# Nanobody substitutions against a Burkholderiales DUF6950 protein

Target, a DUF6950 domain-containing protein from Burkholderiales (possibly a single domain): MTELDDFVNARRAIPFEYFQHDCAHVAADWVKARTGHDALAPLRGEGAPLDGGSLLRALRFVRQAGGGADARASFIAAGEFLLGPARPGLTARRGDVVLARSGAKVGRVSGYSFGICTGAHVVAPGTDRLEFLPITSAEAAWSL

Starting nanobody: EVQLVESGGGLVQAGGSLRLSCVASGITSLSKLNAWYRQPPGNERDWVATIVNDGTFYADSVKGRFTVSRDNAKNTLYLQMNSLEPEDTATYYCWDFRRRIWGQGTLVTVSS

The two are predicted to dock like this:
Amino acid sequence: MTELDDFVNARRAIPFEYFQHDCAHVAADWVKARTGHDALAPLRGEGAPLDGGSLLRALRFVRQAGGGADARASFIAAGEFLLGPARPGLTARRGDVVLARSGAKVGRVSGYSFGICTGAHVVAPGTDRLEFLPITSAEAAWSL
Amino acid sequence: EVQLVESGGGLVQAGGSLRLSCVASGITSLSKLNAWYRQPPGNERDWVATIVNDGTFYADSVKGRFTVSRDNAKNTLYLQMNSLEPEDTATYYCWDFRRRIWGQGTLVTVSS
């Protein structure tokens, strides 16, 4: 889809920045572009999980969403709360939001990153630019 | 059809307490990611509190005074409001984020 190409190209060289250009915000921007809805709306506000750029508060939300599960399950649960039921990662199609296992340049803190399926890859924000992970790294997928 | 119905609003003196309820109907349980919002007269709708499973988050203006909770057996979301101030006057709405539905609201008026 041409809209995804335009979205990716506009962001290709933007450096990673928590709470501005991170895996959750890039994915949420795509959801907003496709559906008109802000997937992160429930996490915004003074004192909310995304307030003040607190990574600890944001990760507390993920942990609570998982209800005591491991990191993978907790990130899938967070995605399910915000986007609806997940599909298996191998069923991802172009334009889906995906949860992917970390690579060297993406998701180093948590081991996981939200991203967008481009077909053969998952695009996610890396340190200096968007990075393209193999689609085989996808653990879960959400259609929009 | 799933609906959310808020109740428990009313007129209360400053310093008082109220407990709001939000009941989901239509057989479907609440999605466990729920929130309370409020809309003061003539103003935008503001976030108040969020609950995800057993985890809770509060707006700075209500932290320590309000408590959000859920009774899964009754399919009901609660907001306990203590030490109410006139600035808490608003219509309070519950929200289910998965289903993207609002309740119709319940008016809380806090008098001096």
């Amino acid at each position: 889809m041409t809209e995804l190409d335009d979205f990716v190209n506009a962001r290709r060289a933007i450096p990673f920045e928590y709470f501005q250009h991170d895996c959750a915000h890039v994915a949420a921007d795509w959801v907003k572009a496709r559906t008109g809805h802000d997937a992160l709306a429930p996490l915004r506000g003074e004192g909310a999980p995304l307030d003040g750029g607190s990574l600890l508060r944001a990760l507390r939300f993920v942990r609570q969403a998982g209800g005591g599960a491991d990191a993978r399950a907790s990130f899938i649960a967070a995605g399910e709360f915000l986007l609806g039921p997940a599909r298996p990662g191998l069923t991802a199609r172009r334009g889906d939001v995906v949860l992917a296992r970390s690579g060297a340049k993406v998701g180093r803190v948590s081991g996981y990153s939200f991203g967008i399926c481009t077909g053969a890859h998952v695009v996610a924000p890396g340190t200096d630019r968007l990075e393209f992970l193999p689609i085989t790294s996808a653990e879960a997928a959400w259609s929009l | 059809e799933v609906q959310l119905v808020e109740s428990g609003g009313g007129l209360v003196q400053a310093g008082g307490s109220l407990r709001l309820s939000c009941v989901a109907s239509g057989i479907t349980s609440l999605s466990k990611l729920n929130a309370w919002y409020r809309q003061p007269p003539g103003n935008e709708r503001d976030w108040v509190a969020t609950i995800v499973n057993d985890g809770t988050f509060y707006a700075d203006s209500v932290k320590g005074r309000f408590t959000v909770s859920r009774d899964n057996a009754k399919n009901t979301l609660y907001l306990q409001m203590n030490s109410l101030e006139p600035e808490d006057t608003a219509t309070y709405y519950c929200w289910d984020f998965r289903r993207r539905i609002w309740g119709q609201g319940t008016l809380v008026t806090v008098s001096s």

The site comprised target residues H37 to D51, helical R57 to A65, and a stretch around F81. The nanobody's CDR1 and CDR2 lay against target F61 and F81, its framework met the G45 to A48 loop, and CDR3 reached H37, P42 and G84. Nothing was measured; all structures and outcomes here were computed predictions.

## Round 1: T50->V and G55->E

In CDR2, T50 grazed target P42, and the G55 backbone hydrogen-bonded to target Q64. Once T50->V and G55->E were introduced, the nanobody was predicted to bind far more loosely than the starting design. No reliable pose emerged to show which substitution was responsible.

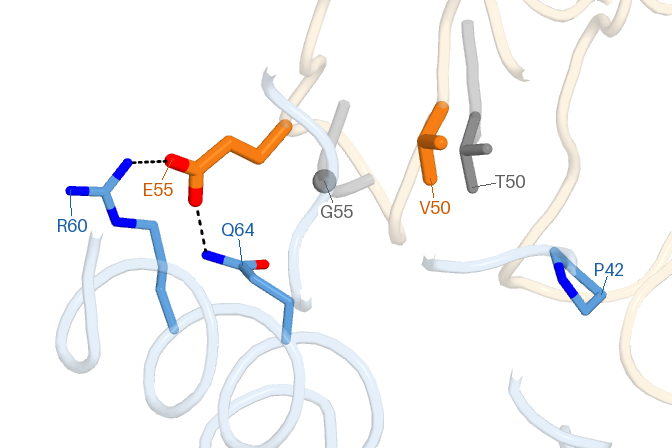
T50->V and G55->E near target P42, R60 and Q64, with old side chains gray, new ones orange and target residues blue. Only one of the repeated predictions is pictured each time, with dashes for its possible hydrogen bonds; the discussion ignores those that don't recur across predictions.

## Round 2: F97->W

F97, in CDR3, rested against target P42. When F97->W was tried, modelled binding dropped. The variant could not be placed with confidence, so crowding by the larger ring was only a guess.

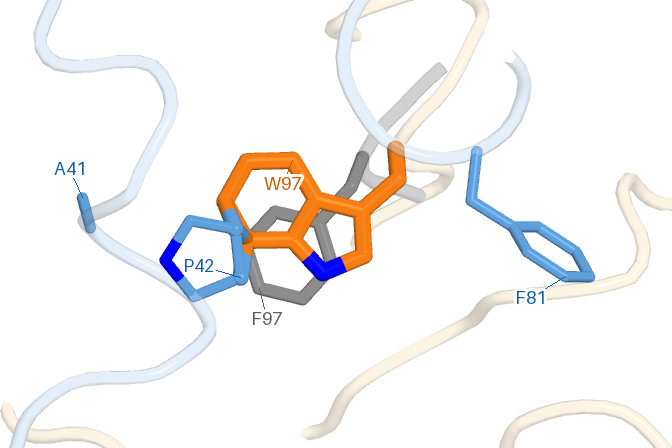
F97->W beside target A41, P42 and F81.

## Round 3: V52->F and R98->Y

CDR2's V52 nestled among target F61, Q64, A65 and F81, while CDR3's R98 met target G84. With V52->F and R98->Y in place, predicted binding was far weaker than for the current lead, still the starting design. The pose was uncertain. Phenylalanine may have overfilled valine's space, though the tyrosine could also have contributed.

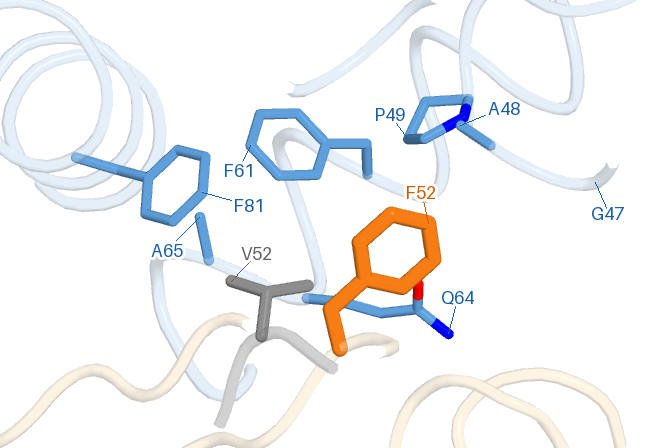
V52->F among target P49, F61, Q64, A65 and F81.

## Round 4: F97->P

This substitution removed the CDR3 aromatic ring that lay on target P42. Carrying F97->P, the nanobody formed a weaker predicted interaction than the current lead. No dependable pose resulted, but proline may have cost nonpolar contact or constrained the loop.

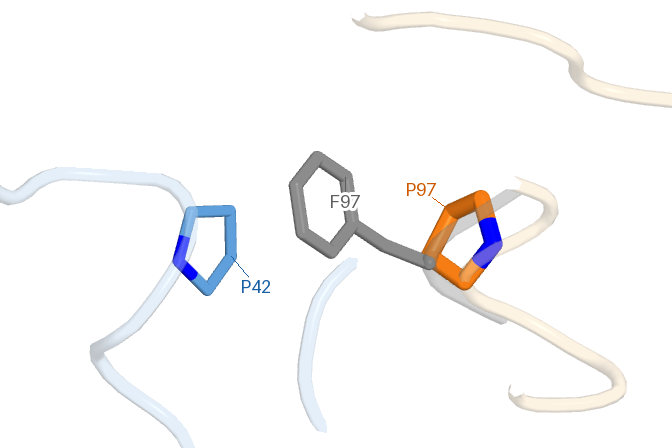
F97->P near target P42, with the variant laid onto the earlier design's pose.

## Round 5: S31->W and Y58->V

CDR1's S31 only brushed target F81, as CDR2's Y58 did target E46 and G47. Once S31->W and Y58->V were introduced, the nanobody was predicted to bind more tightly, and it became the current lead.

W31 found no lasting contact, and V58 stayed marginal. Elsewhere, binder Y37 gained a hydrogen bond to the target A41 backbone, and binder L33 left target F61. The benefit seemed indirect and could not be assigned to either substitution.

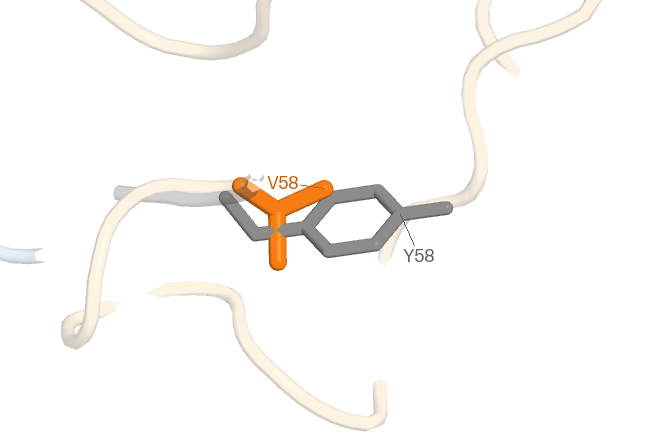
Y58->V, with no target residue close enough to be drawn.

## Round 6: F57->L and V58->I

In CDR2, F57 lay against target P49, R60 and F61, while V58 skimmed target E46 and G47. When F57->L and V58->I were tried, computed binding fell sharply, leaving no trustworthy pose. Loss of the well-packed ring seemed the likelier cause, although it was not tested alone.

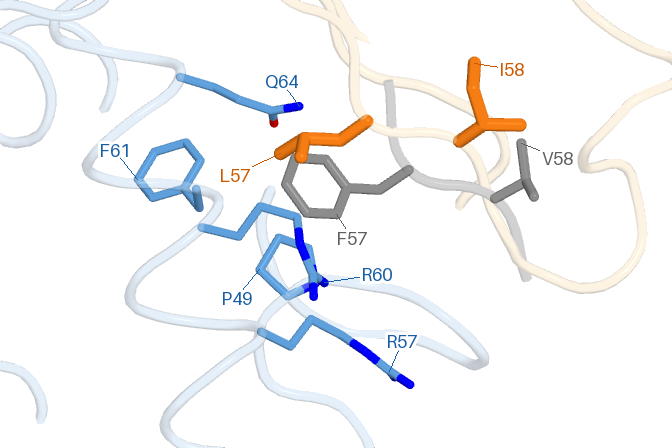
F57->L and V58->I near target P49, R57, R60, F61 and Q64.

## Round 7: F97->P

In the current lead, CDR3's F97 now touched target H37, A39, P42 and L82. With F97->P in place, predicted binding was weaker than for that lead.

Proline only grazed target F81 to G84. Binder N34 gained packing and a hydrogen bond to the backbone at target F81, and binder Y37 met target P42, but binder K32, L33 and N53 all lost F81. The interface had apparently shifted without making up for the missing ring.

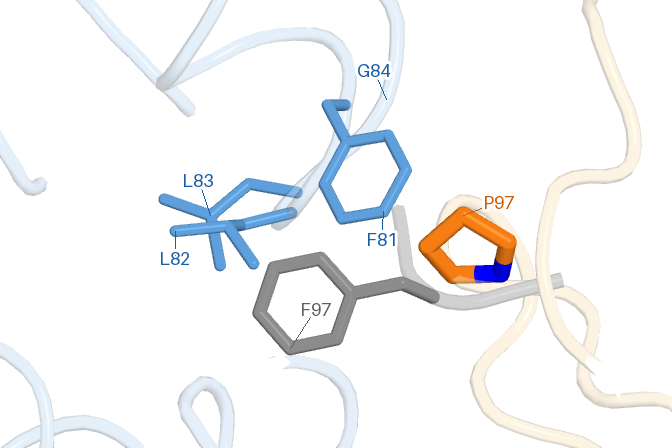
F97->P near target F81, L82, L83 and G84, with the old binder laid onto the new pose.

## Round 8: K32->Y and T50->Y

CDR1's K32 leaned on target F81, and CDR2's T50 now hydrogen-bonded to the target P42 backbone. Carrying K32->Y and T50->Y, the nanobody formed a far weaker modelled interaction than the current lead. Its placement was unreliable. Losing threonine's short hydrogen-bonding side chain could explain both this and round 1, though each involved a second substitution.

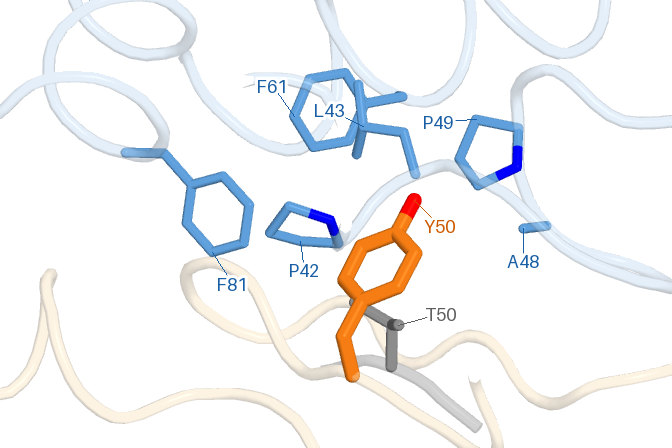
T50->Y among target P42, L43, A48, P49, F61 and F81.

## Round 9: K32->V and V52->M

Binder K32 and V52 both touched target F81, with V52 also meeting target F61 and A65. Once K32->V and V52->M were introduced, the nanobody was expected to bind far more loosely. There was no convincing pose, but the result echoed round 3 in suggesting little spare room at binder position 52.

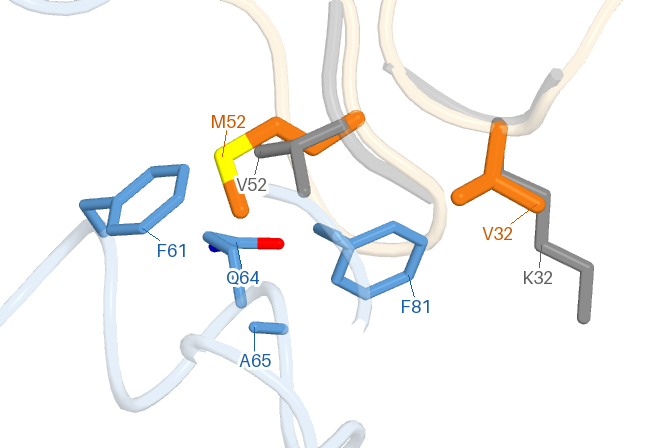
K32->V and V52->M near target F61, Q64, A65 and F81, with the variant laid onto the earlier design's pose.

## Round 10: L33->F and G55->E

CDR1's L33 sat against target P42 and F81, and binder G55 still made its backbone hydrogen bond to target Q64. When L33->F and G55->E were tried, modelled binding dropped steeply, with no secure pose to inspect. Phenylalanine may have been too bulky, or, consistent with round 1, CDR2 may have needed glycine's backbone freedom.

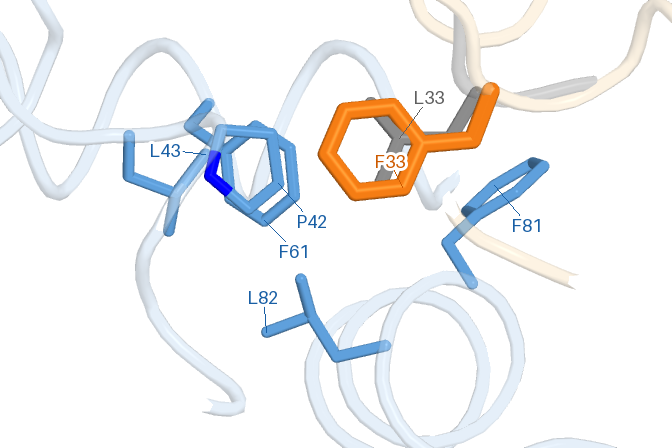
L33->F near target P42, L43, F61, F81 and L82, with the variant laid onto the earlier design's pose.

## Round 11: W31->S and K32->G

In CDR1, W31 had no stable partner, while K32 rested on target F81. With W31->S and K32->G in place, predicted binding was stronger than for the current lead, and both were carried forward.

S31 and G32 merely brushed target F81, but binder L33 regained target F61. Smaller neighbours perhaps let the leucine settle better, though the two effects were not separated.

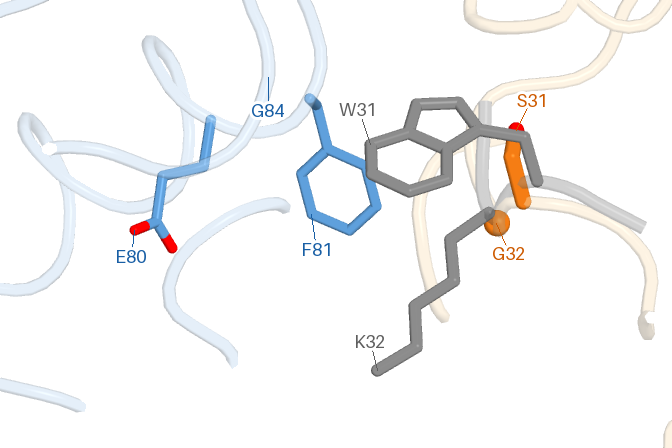
W31->S and K32->G near target E80, F81 and G84.

## Round 12: N53->R

CDR2's N53 hydrogen-bonded to the backbone of target Q64 and A65 and touched target F81. Carrying N53->R, the nanobody formed a stronger predicted interaction and became the current lead.

Arginine lost the Q64 bond, kept the A65 bond and F81 contact, and reached target G67. Binder L33 also picked up target L82. The longer side chain probably covered more surface, and its charge may have suited the backbone carbonyls at the helix end.

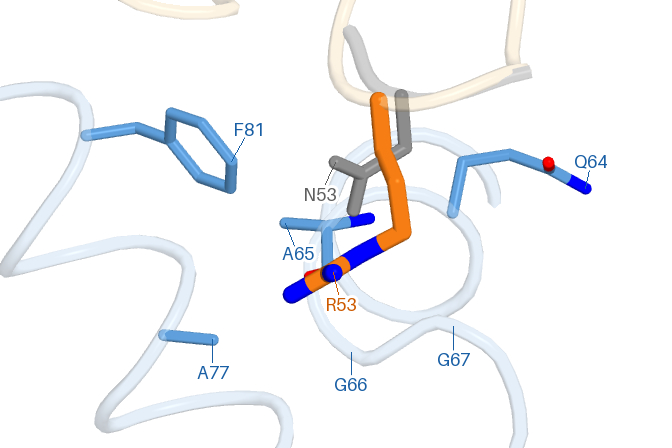
N53->R beside target Q64, A65, G66, G67, A77 and F81.

## Round 13: S31->Y and V52->E

Binder S31 lay at the edge of target F81, and binder V52 sat among target F61, A65 and F81. Once S31->Y and V52->E were introduced, the nanobody was predicted to bind far more loosely. The pose was doubtful, but position 31 had already accepted tryptophan, so burying a charge at 52 seemed the likelier problem.

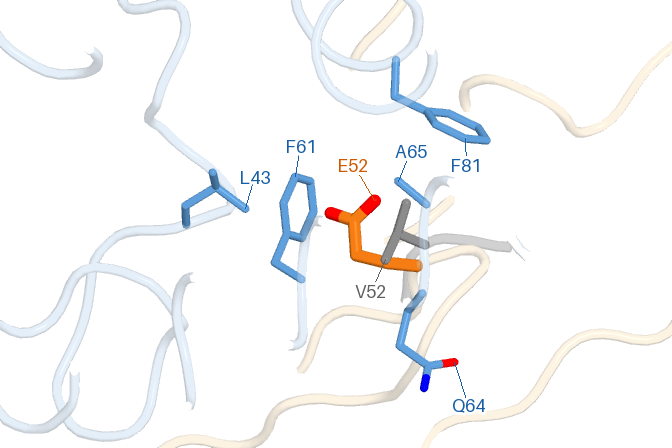
V52->E among target L43, F61, Q64, A65 and F81, with the variant laid onto the earlier design's pose.

## Round 14: T56->D and R100->G

CDR2's T56 hydrogen-bonded through its backbone to target R60, and CDR3's R100 touched target H37. When T56->D and R100->G were tried, computed binding held about steady, and the current lead was retained.

D56 kept the bond, which required no particular side chain. G100 made no consistent contact, while binder V52 and R53 gained packing against target Q64 and A65, respectively. The H37 contact was presumably minor or compensated.

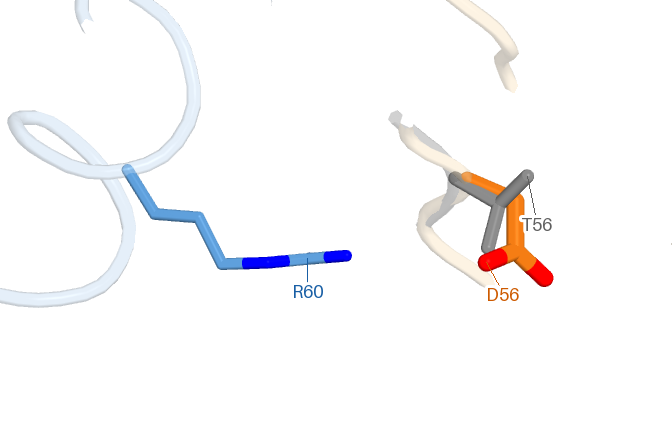
T56->D beside target R60.

## Round 15: L33->M and R53->N

Binder L33 touched target P42, F81 and L82, while binder R53 bonded to the target A65 backbone and met G67 and F81. With L33->M and R53->N in place, predicted binding was far weaker than for the current lead.

M33 contacted target F61 and F81, and N53 bonded to the target Q64 and A65 backbone. Binder V52 gained target Q64, and binder R100 bonded to the target L82 backbone. However, binder Y37 and T50 lost their hydrogen bonds, and binder W47 left target G45. Reversing round 12 probably explained part of the drop, and methionine may have unsettled the packing around target P42.

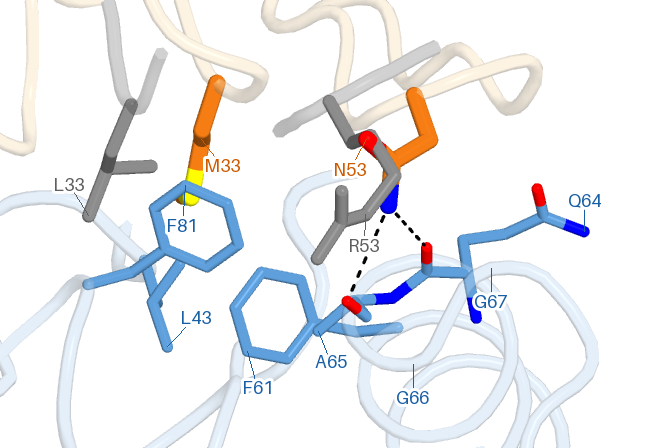
L33->M and R53->N near target F61, Q64, A65, G67 and F81.

## The resulting design

The overall best came from round 12 and differed from the start by K32->G, N53->R and Y58->V. It was predicted to bind far better than the starting nanobody, through a confidently modelled interface.

Final sequence: EVQLVESGGGLVQAGGSLRLSCVASGITSLSGLNAWYRQPPGNERDWVATIVRDGTFVADSVKGRFTVSRDNAKNTLYLQMNSLEPEDTATYYCWDFRRRIWGQGTLVTVSS

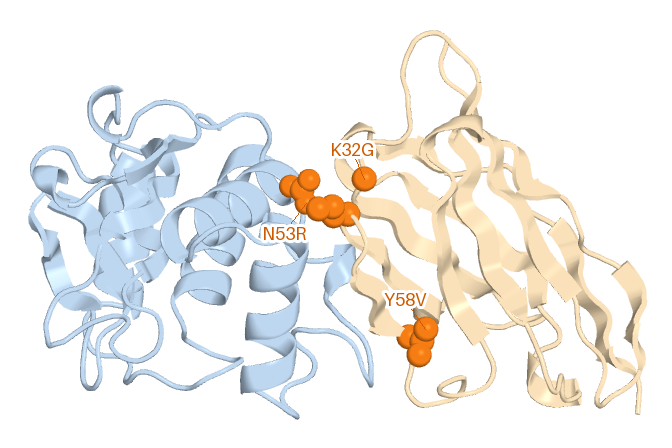
The whole final complex, with the target pale blue, the binder pale orange and side chains that differ from the start as orange spheres.

## What this target wants

The predictions favored closely fitting nonpolar side chains: binder L33 and V52 around target F81, binder F57 against target P49 and F61, and binder F97 against target P42 and L82. Arginine was preferred to asparagine at binder position 53. Hydrogen bonds from binder Y37, T50 and the G55 and T56 backbone bordered this core, while framework W47 and D60 held the target loop around E46. Glycine at binder position 32 and valine at 58 accompanied predicted gains, though neither was tested alone.

The predictions argued against tryptophan or proline at binder position 97. On the less direct evidence of paired substitutions, they also disfavored bulk or charge at 52 and the replacements tried for binder L33, T50, G55 and F57.